# Recognition of a STAS/SEC14 domain-containing protein by a minibinder

An asparagine, able both to donate and to accept hydrogen bonds, stood among leucines and basic side chains on a helix of the target, a STAS/SEC14 domain-containing protein from Polyangium.

Target sequence: MSFILKSTPPPAPPSSGRASVVPPPGGLPAPRDTGRLASLSGGQGVLEGGVLDVSRWPLVVLVNHPRANEAQTEQFVKNLALVLRSRGGRFALLHDYRGTKELSPKQRKTMADHLAQNVEIYRRCSACAFVVDAAFPKGALTAIFWMSTPPYPYRMFPDVESAERWALGSLG

Starting 68-residue minibinder: SEAEEEIAKKYGVDLDKLKKAAKAAATDDPLEAVEFEPDAKKGDKTYELKLLLLVNKKGEVVDYSKVN

Predicted starting complex, target first:
């Protein structure tokens, strides 16, 4: 499933860049993929901490950058919260951790704090499917969820296809 | 708004341009997330800044996050 994104990126100030999405109000849908940095408001944002992709709403795809540092993780979850706040309705998460070999205690706490601070958002989450491989630090999700209990069911999967199928199935 | 004044002060962003961008971003939805790449200055230096703005129906910024 894909979302037609709402119009209305602001006009970008000329000297620092340009609008990432320029949809007409009440007219044509916003472009889904322009081949440039996709708008966080319109679809996909490539952040230093990972990829945040809402272009397939109500499936939300998060891809962890395996080498993200603690500040980049903090930035990522703050942007995630704002994007999820800007949208209504139920959603499912697909969170891709392939290649992630470490999650530091601070990163685990950042993720737990994010969940605790945004419980009202996450009550709209029907399920979270994690994609992990053999490198993934055992116990990392357990530690995060000990600190903050998610209001949604979650499971780990070895591949994107099975994770996606499970997550989408949760939406009914 | 307080978020708009904070952004202008913290990042050296032109408040009038920010307000204009926020008003242009407003829709009939209660909240809209939009990307904003202003001219940002610290002292005499311009630097790269990209923000994610959360804008209400009135065209006011109610929250924001640094993208870069």
């Amino acid at each position: 499933m894909s979302f037609i994104l709402k119009s209305t990126p602001p006009p970008a100030p000329p000297s620092s860049g340009r609008a990432s999405v320029v949809p007409p109000p009440g007219g044509l849908p916003a472009p889904r993929d322009t081949g440039r940095l996709a708008s966080l408001s319109g679809g996909q944002g490539v952040l230093e901490g990972g990829v945040l992709d809402v272009s397939r709403w109500p499936l939300v795809v998060l891809v962890n950058h395996p080498r993200a540092n603690e500040a980049q993780t903090e930035q990522f979850v703050k942007n995630l919260a704002l994007v999820l706040r800007s949208r209504g309705g139920r959603f499912a998460l697909l969170h891709d951790y392939r290649g992630t070999k470490e999650l530091s205690p601070k990163q685990r706490k950042t993720m737990a704090d994010h969940l605790a601070q945004n419980v009202e958002i996450y009550r709209r989450c029907s399920a979270c499917a994690f994609v992990v491989d053999a490198a993934f630090p055992k116990g990392a999700l357990t530690a995060i969820f000990w600190m903050s209990t998610p209001p949604y069911p979650y499971r780990m999967f070895p591949d994107v296809e099975s994770a996606e199928r499970w997550a989408l199935g949760s939406l009914g | 708004s307080e978020a708009e004044e904070e952004i202008a002060k913290k990042y050296g962003v032109d408040l009038d341009k920010l307000k204009k961008a926020a008003k242009a971003a407003a829709t009939d939805d209660p909240l809209e997330a939009v990307e904003f790449e202003p001219d940002a200055k610290k002292g005499d230096k311009t630097y790269e800044l990209k923000l994610l703005l959360l804008v209400n129906k009135k065209g006011e910024v109610v929250d924001y996050s640094k993208v870069n």

All structures and binding outcomes described here were computed, and none was measured.

That asparagine, target Asn79, initially formed hydrogen bonds with binder Ser65 and the backbone of binder Lys66. Nearby, binder Asp63 made a salt bridge with target Arg85. Each step applied several changes to the reference, the best binder up to that point, so no outcome could be assigned to one change alone.

## The binder's strands and adjoining loops

Step 1 made E32K, F36Y and V67A. Binder Glu32 had grazed target Ser86, Phe36 had no steady partner, and Val67 had rested against target Leu40 and Leu47, its backbone bonded to Gln75. The set was predicted to be strongly unfavorable for binding. In a shifted pose, Tyr36 met target Gly35 and Leu37, while Lys32 and Ala67 made only glancing contacts. Lost nonpolar packing may have contributed in this setting.

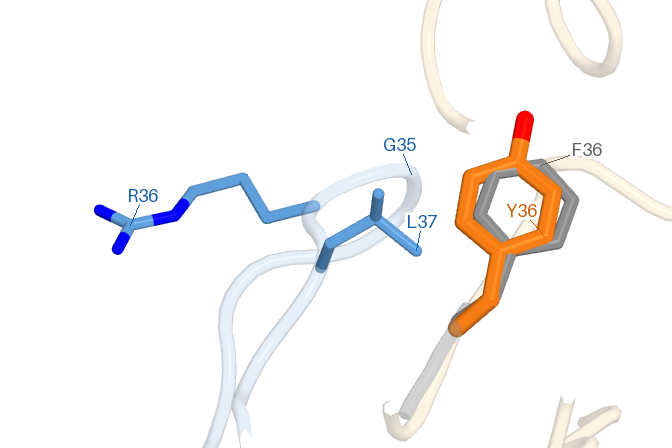
F36Y is shown near target Gly35 and Leu37, with the old side chain gray, the new one orange and target residues blue. In every panel, a dashed line is a polar contact in that particular model; the text goes by what most predictions agree on, which may be fewer bonds.

Step 2 combined D29L, P38G, L52P and N56D. Only binder Leu52, in the second strand, had engaged the target, at Leu40, Asn79 and Leu82. With these changes in place, predicted binding fell sharply. No reliable pose emerged, plausibly because proline lacks the backbone hydrogen used in strand pairing.

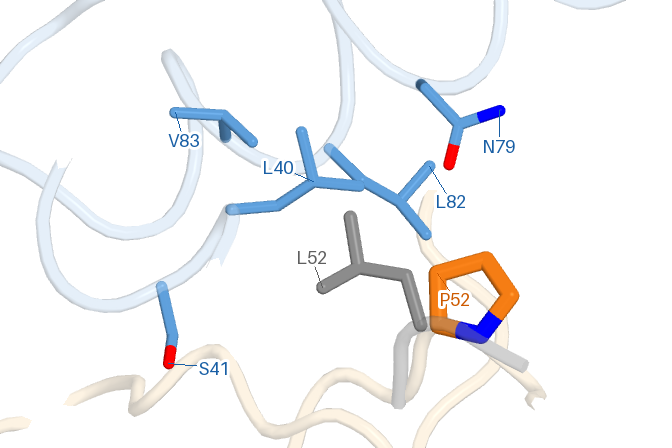
L52P is overlaid on the reference pose near target Leu40, Asn79 and Leu82.

Step 3 introduced A25Y, D29Y and E35Y, where only binder Glu35 had a steady partner, target Leu40. The changes weakened the modelled interaction. The binder sat differently: Tyr29 reached target Trp57 and Arg87, while Tyr35 lay against target Leu40, Leu47 and Val51 and hydrogen-bonded to the target backbone at Gly50 and Leu52. Tyr25 stayed free. The rings may have encouraged a competing, poorer arrangement.

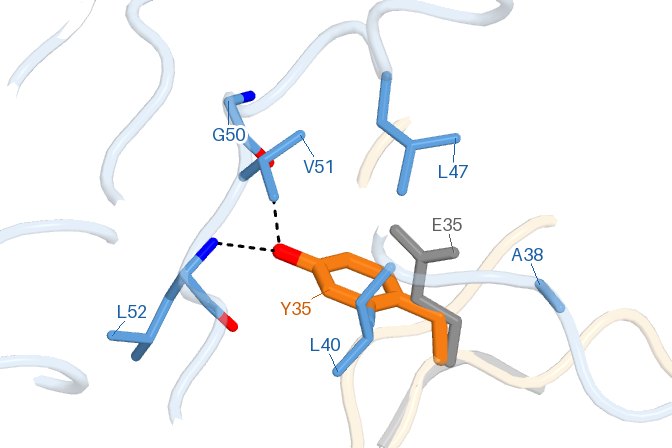
E35Y is shown in the new pose with target Leu40, Leu47 and Val51.

Step 4 made D29L, P30D, P38V and V67A. Of these binder residues, Val67 alone had held the target, at Leu40, Leu47 and Gln75. In this variant, predicted recognition was much poorer, and no dependable pose remained. Replacing two prolines while trimming a contact may have loosened both fold and interface.

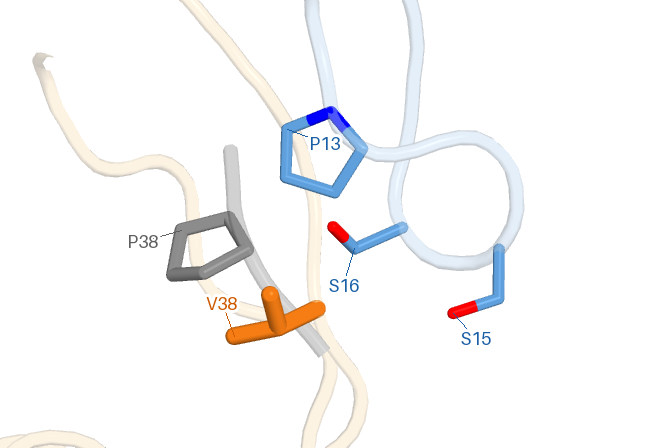
P38V is overlaid on the reference pose near target Pro13, Ser15 and Ser16.

Step 5 brought E35Y, E37L and S65W. Binder Glu35 had touched target Leu40, Glu37 had been free, and Ser65, in the third strand, had lain against target Lys78 and Asn79. Interaction was expected to be heavily disfavored. The binder could not be placed with confidence, perhaps because tryptophan was too bulky beside the helix.

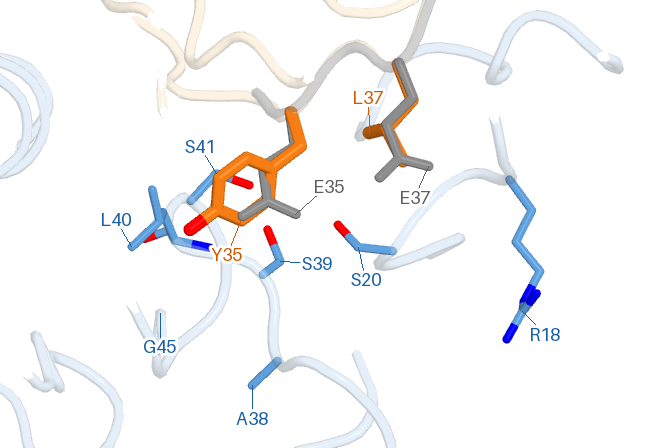
E35Y and E37L are overlaid on the reference pose near target Ala38, Ser39 and Leu40.

Step 6 applied A26G, D29K, V34I and D39A to loop and first-strand positions without steady target contacts. The combination was computed to be very unfavorable for binding. It gave no credible pose, a result the contacts did not explain.

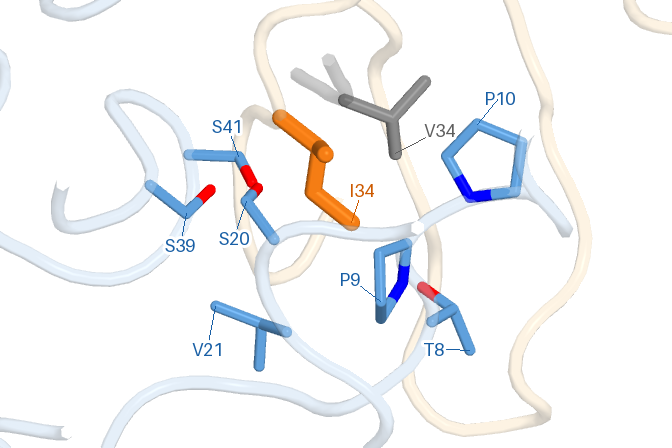
V34I is overlaid on the reference pose near target Ser20, Val21 and Ser39.

Step 7 made L31H, E35V and K50M. Binder Leu31 had brushed target Arg85 and Ser86, Glu35 had met target Leu40, and Lys50 had no steady partner. With these in place, modelled binding dropped steeply and the pose became uncertain. A more polar residue at position 31 might have disturbed the binder's own packing.

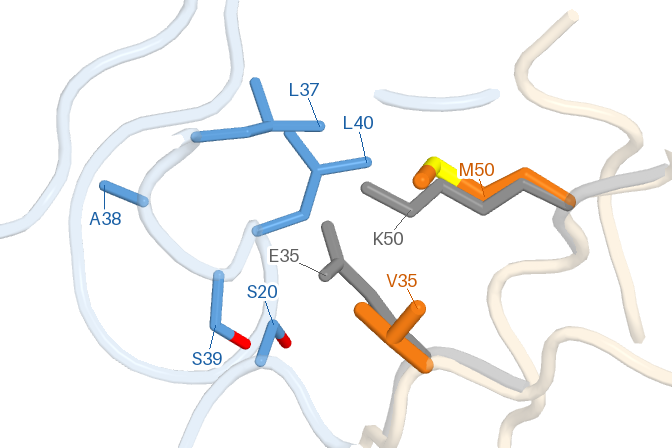
E35V and K50M are overlaid on the reference pose near target Leu37, Ala38 and Leu40.

## The target helix and the strand around Ala38

Step 8 combined A24E, E32K and S65A. Binder Ala24 had been free, Glu32 had grazed target Ser86, and Ser65 had touched target Lys78 and hydrogen-bonded to Asn79. These changes greatly strengthened the predicted interaction, and all three entered the reference. The pose shifted, with Glu24 still free and Lys32 still marginal. Ala65 kept both helix contacts without the hydrogen bond, suggesting that small size mattered more there than a hydroxyl.

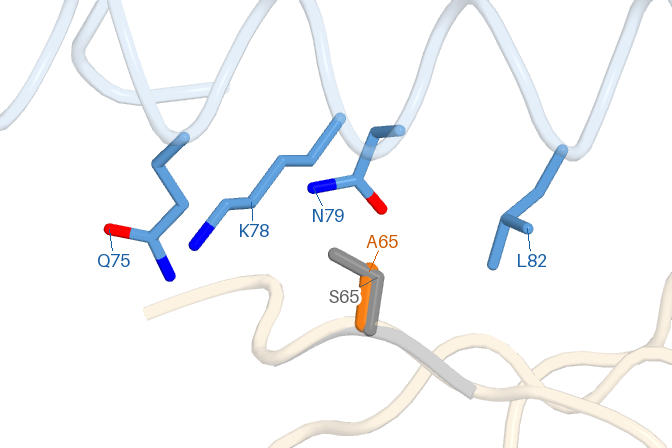
S65A is shown with target Gln75, Lys78, Asn79 and Leu82.

Step 9 introduced K32R, K50S, L54M and K66I. Binder Lys32 and Lys50 had skimmed target Ser86 and Arg36, respectively. Leu54 had leaned on target Arg85 and Ser86, and the Lys66 backbone had bonded to target Gln75 and Asn79. Computed recognition was far poorer, with no trustworthy pose. Altering two helix contacts together may have unseated the binder.

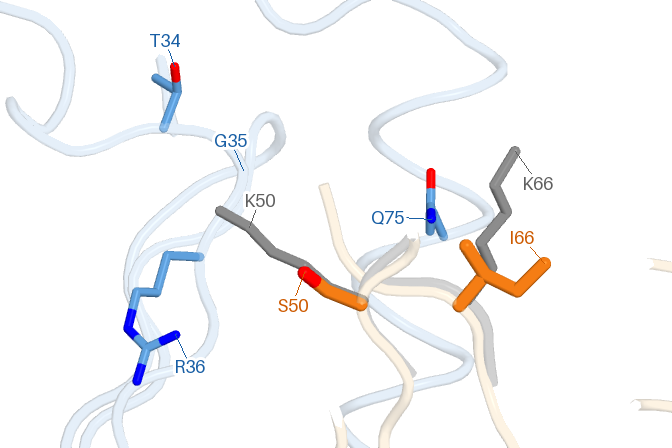
K66I and K50S are overlaid on the reference pose near target Arg36 and Gln75.

Step 10 made D29E, E35V, V55I and K66R. Binder Glu35 had rested on target Ala38 and Lys66 had supplied its backbone bonds, while Asp29 and Val55 had been free. Interaction was predicted to be disfavored. In a shifted pose, Val35 paired backbones with target Ala38 and touched Leu40, Arg66 kept the bonds, and the other two stayed free. These contacts left the loss unexplained.

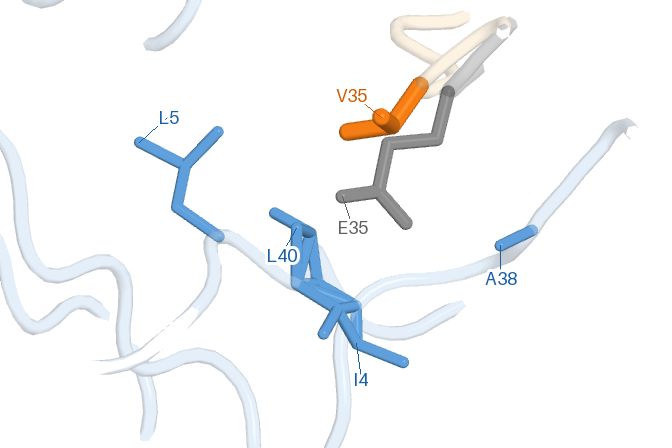
E35V is shown in the new pose with target Ala38 and Leu40.

Step 11 brought E35I, F36Y and V67A. Binder Glu35 had touched target Ala38, Phe36 had been free, and Val67 had engaged target Leu47 and Gln75. The set was predicted to be favorable for binding and was carried forward. The pose shifted, and all three new residues made only light contact, Ile35 along target Arg36 to Ala38. Binder Leu54 exchanged target Ser86 for Leu82, and Lys66 lost its bond to target Gln75. Isoleucine may have suited the nonpolar part of the target strand better than glutamate. F36Y and V67A had accompanied a loss in step 1, so context appeared to matter.

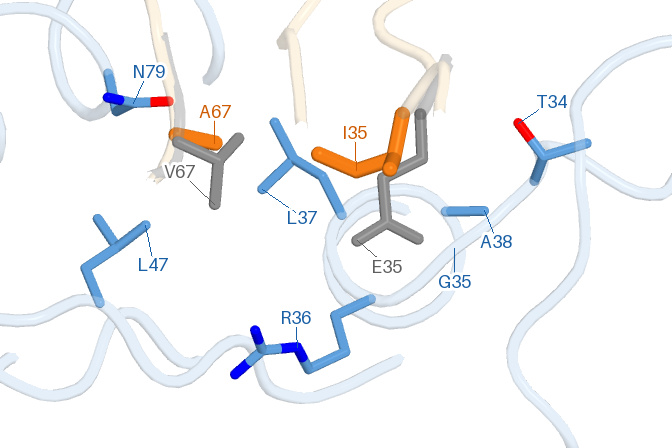
E35I and V67A are shown in the new pose with target Leu37, Ala38 and Leu47.

Step 12 combined Y36Q, L52F and A65L. Binder Tyr36 had brushed target Thr34, Leu52 had pressed against target Asn79 and Leu82, and Ala65 against target Lys78. With these changes, expected binding fell sharply and no secure pose was found. The larger side chains probably crowded the helix.

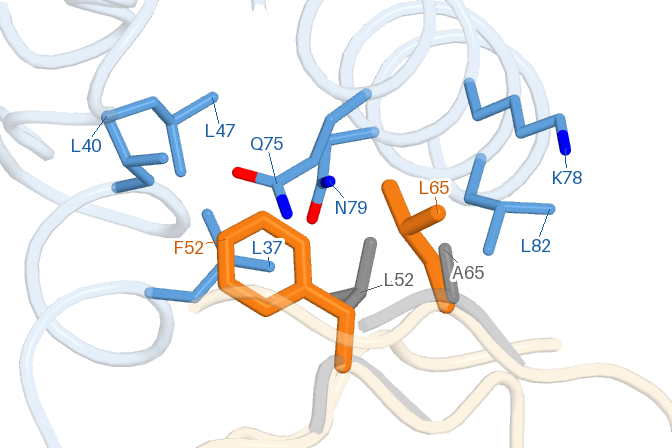
L52F and A65L are overlaid on the reference pose near target Lys78, Asn79 and Leu82.

## The binder's tail and first strand

Step 13 made P38D, A67N and N68T. Binder Pro38 had been free, Ala67 had grazed target Leu47, Gln75 and Asn79, and Asn68 had grazed target Glu48 and Gln75. The changes weakened the computed interaction. Yet Asp38 met target Gly35, Asn67 touched target Leu47 and hydrogen-bonded to Asn79, and the Leu54 and Lys66 contacts lost in step 11 returned. Thr68 remained peripheral. Stripping water from the new polar groups may have cost more than the contacts repaid.

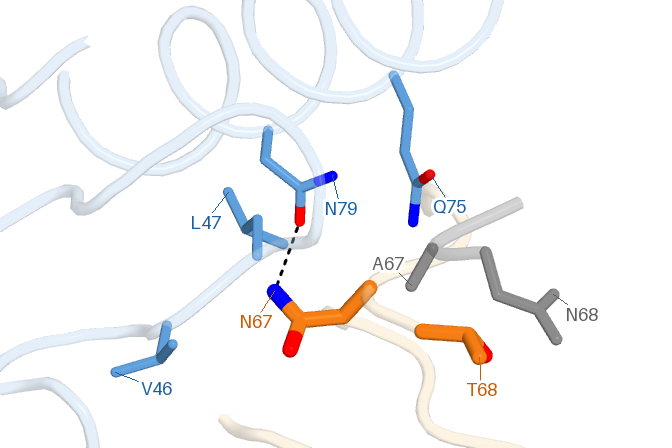
A67N and N68T are shown with target Leu47, Gln75 and Asn79.

Step 14 introduced I35W, L54V and A65M. Binder Ile35 had skimmed target Arg36 to Ala38, Leu54 had contacted target Leu82 and Arg85, and Ala65 had met target Lys78. Predicted recognition was much poorer, without a reliable pose. Extra bulk at 35 or 65, or shorter reach at 54, could have spoiled the fit.

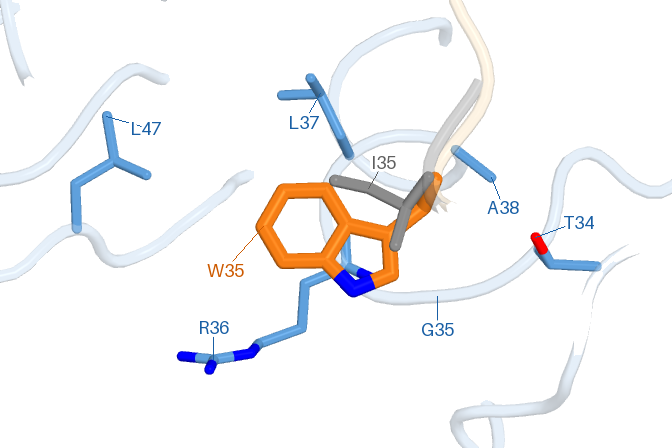
I35W is overlaid on the reference pose near target Arg36, Leu37 and Ala38.

Step 15 made E24R, V34N, E37T and V62D. Binder Glu24 and Val34 had been free, while Glu37 and Val62 had brushed target Gly35 and Arg85, respectively. Interaction was expected to be strongly disfavored, and placement was uncertain. Exchanging strand-favoring valines for asparagine and aspartate may have destabilized the binder's sheet.

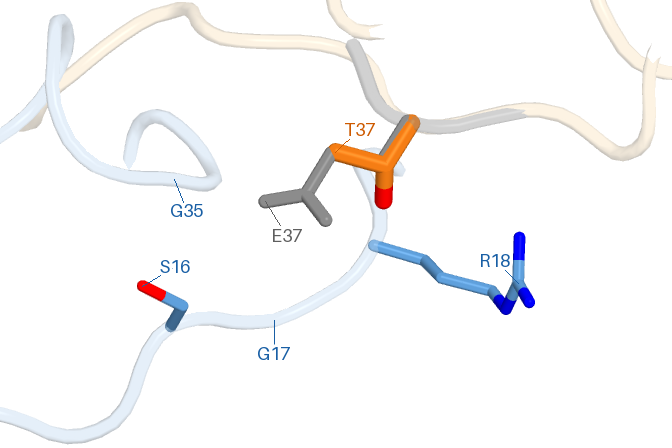
E37T is overlaid on the reference pose near target Arg18 and Gly35.

Step 16 combined I35E, K50Q and K66H. Binder Ile35 had lain lightly along the target strand, Lys50 had been free, and the Lys66 backbone had bonded to target Asn79. The set was modelled as highly unfavorable for binding. In a shifted pose, Glu35 grazed target Ala38 and Leu40, Gln50 stayed free, and His66 added a backbone bond to target Gln75. Binder Leu54 regained target Ser86, but binder Leu52 lost target Asn79. As in step 11, a charge at 35 seemed less suitable than isoleucine.

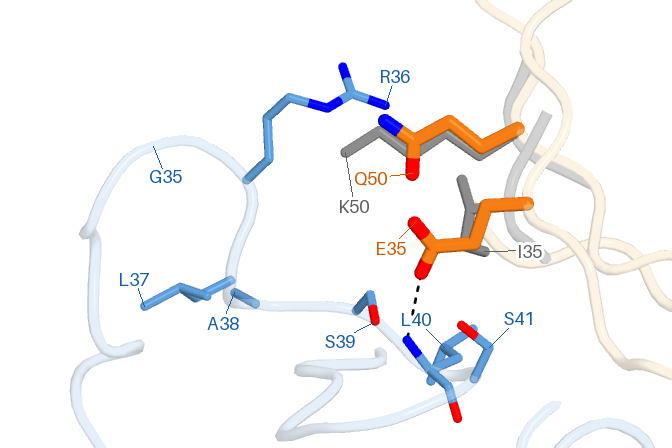
I35E and K50Q are shown with target Arg36, Ala38 and Leu40.

Step 17 brought K32Q, P38Q and N68S. Binder Lys32 had skimmed target Ser41 and Ser86, Pro38 had been free, and Asn68 had brushed target Glu48 and Gln75. With these in place, predicted binding fell. The pose shifted, Gln32 lost touch, Gln38 and Ser68 made faint contacts, and Lys66 regained its bond to target Gln75. The contacts offered no clear cause.

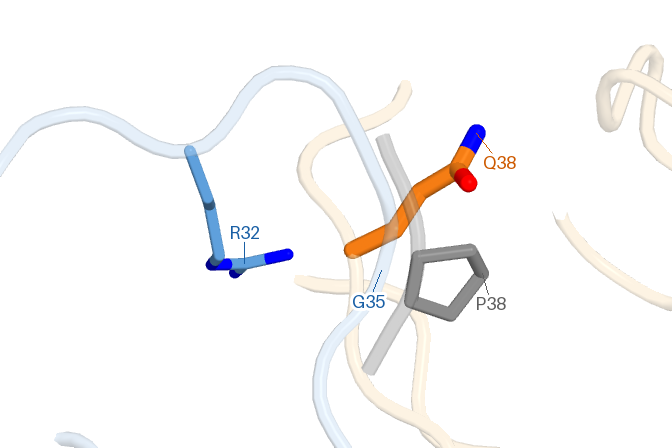
P38Q is shown in the new pose with target Arg32 and Gly35.

Step 18 made K17E, P38V, K66N and A67F. Binder Lys17 and Pro38 had been free, the Lys66 backbone had bonded to target Asn79, and Ala67 had only grazed target Leu47, Gln75 and Asn79. The changes strengthened the predicted interaction and were kept. In a shifted pose, Phe67 nestled against target Leu40, Gly45, Leu47 and Asn79, and Asn66 added backbone and side-chain bonds to target Gln75. Val38 met target Gly35, and Glu17 brushed target Thr34. Binder Val34, Leu54 and Asn68 gained target Leu37, Ser86 and Gln75, respectively. The phenyl ring plausibly covered a nonpolar patch that alanine had left open.

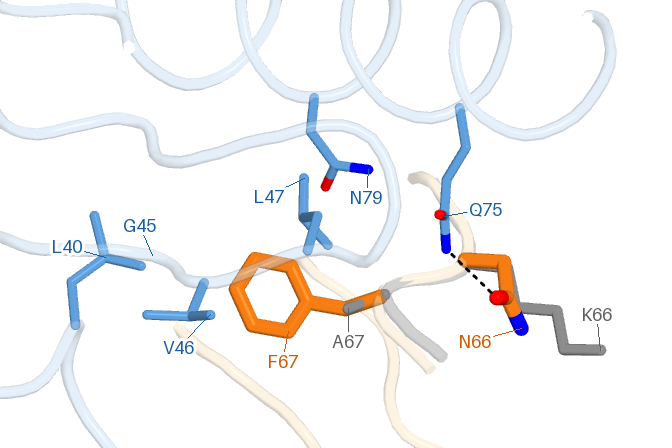
A67F and K66N are shown in the new pose with target Leu40, Leu47, Gln75 and Asn79.

## The whole interface

The design from step 18 was the best overall, with a confidently modelled interface and far better predicted binding than the start. It carried K17E, A24E, E32K, E35I, F36Y, P38V, S65A, K66N and V67F.

Final sequence: SEAEEEIAKKYGVDLDELKKAAKEAATDDPLKAVIYEVDAKKGDKTYELKLLLLVNKKGEVVDYANFN

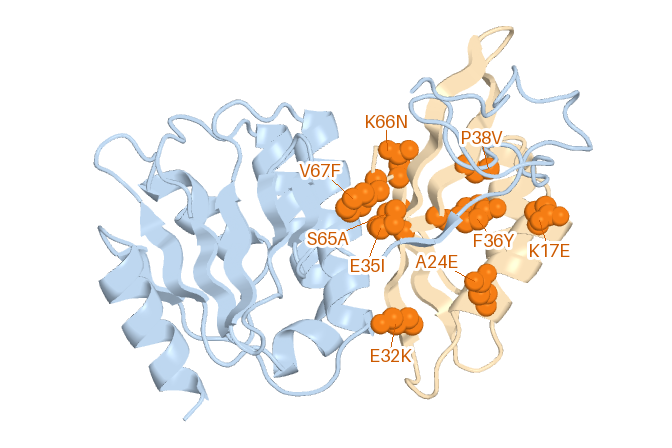
The final complex is shown with the target pale blue, the binder pale orange and side chains that differ from the start as orange spheres.

Along the target helix, the predictions favored binder leucines at 52 and 54 around target Leu82, aspartate at 63 opposite target Arg85, and a small alanine at 65 against target Lys78 and Asn79. In the binder's tail, they favored asparagine at 66 for hydrogen bonding to target Gln75, and phenylalanine at 67 against target Leu40 and Leu47.

Along the target strand, they favored nonpolar, branched side chains at binder positions 34, 35 and 38. Binder Ile35 and Glu37 paired backbones with target Ala38 and Arg36, respectively, and binder Glu37 and Glu48 formed salt bridges with that arginine.

Although no change was tested alone, the predictions argued against bulk at binder position 65, proline or phenylalanine at 52, replacement of Leu54, glutamate or large rings at 35, and polar substitutes for the strand valines at 34 and 62.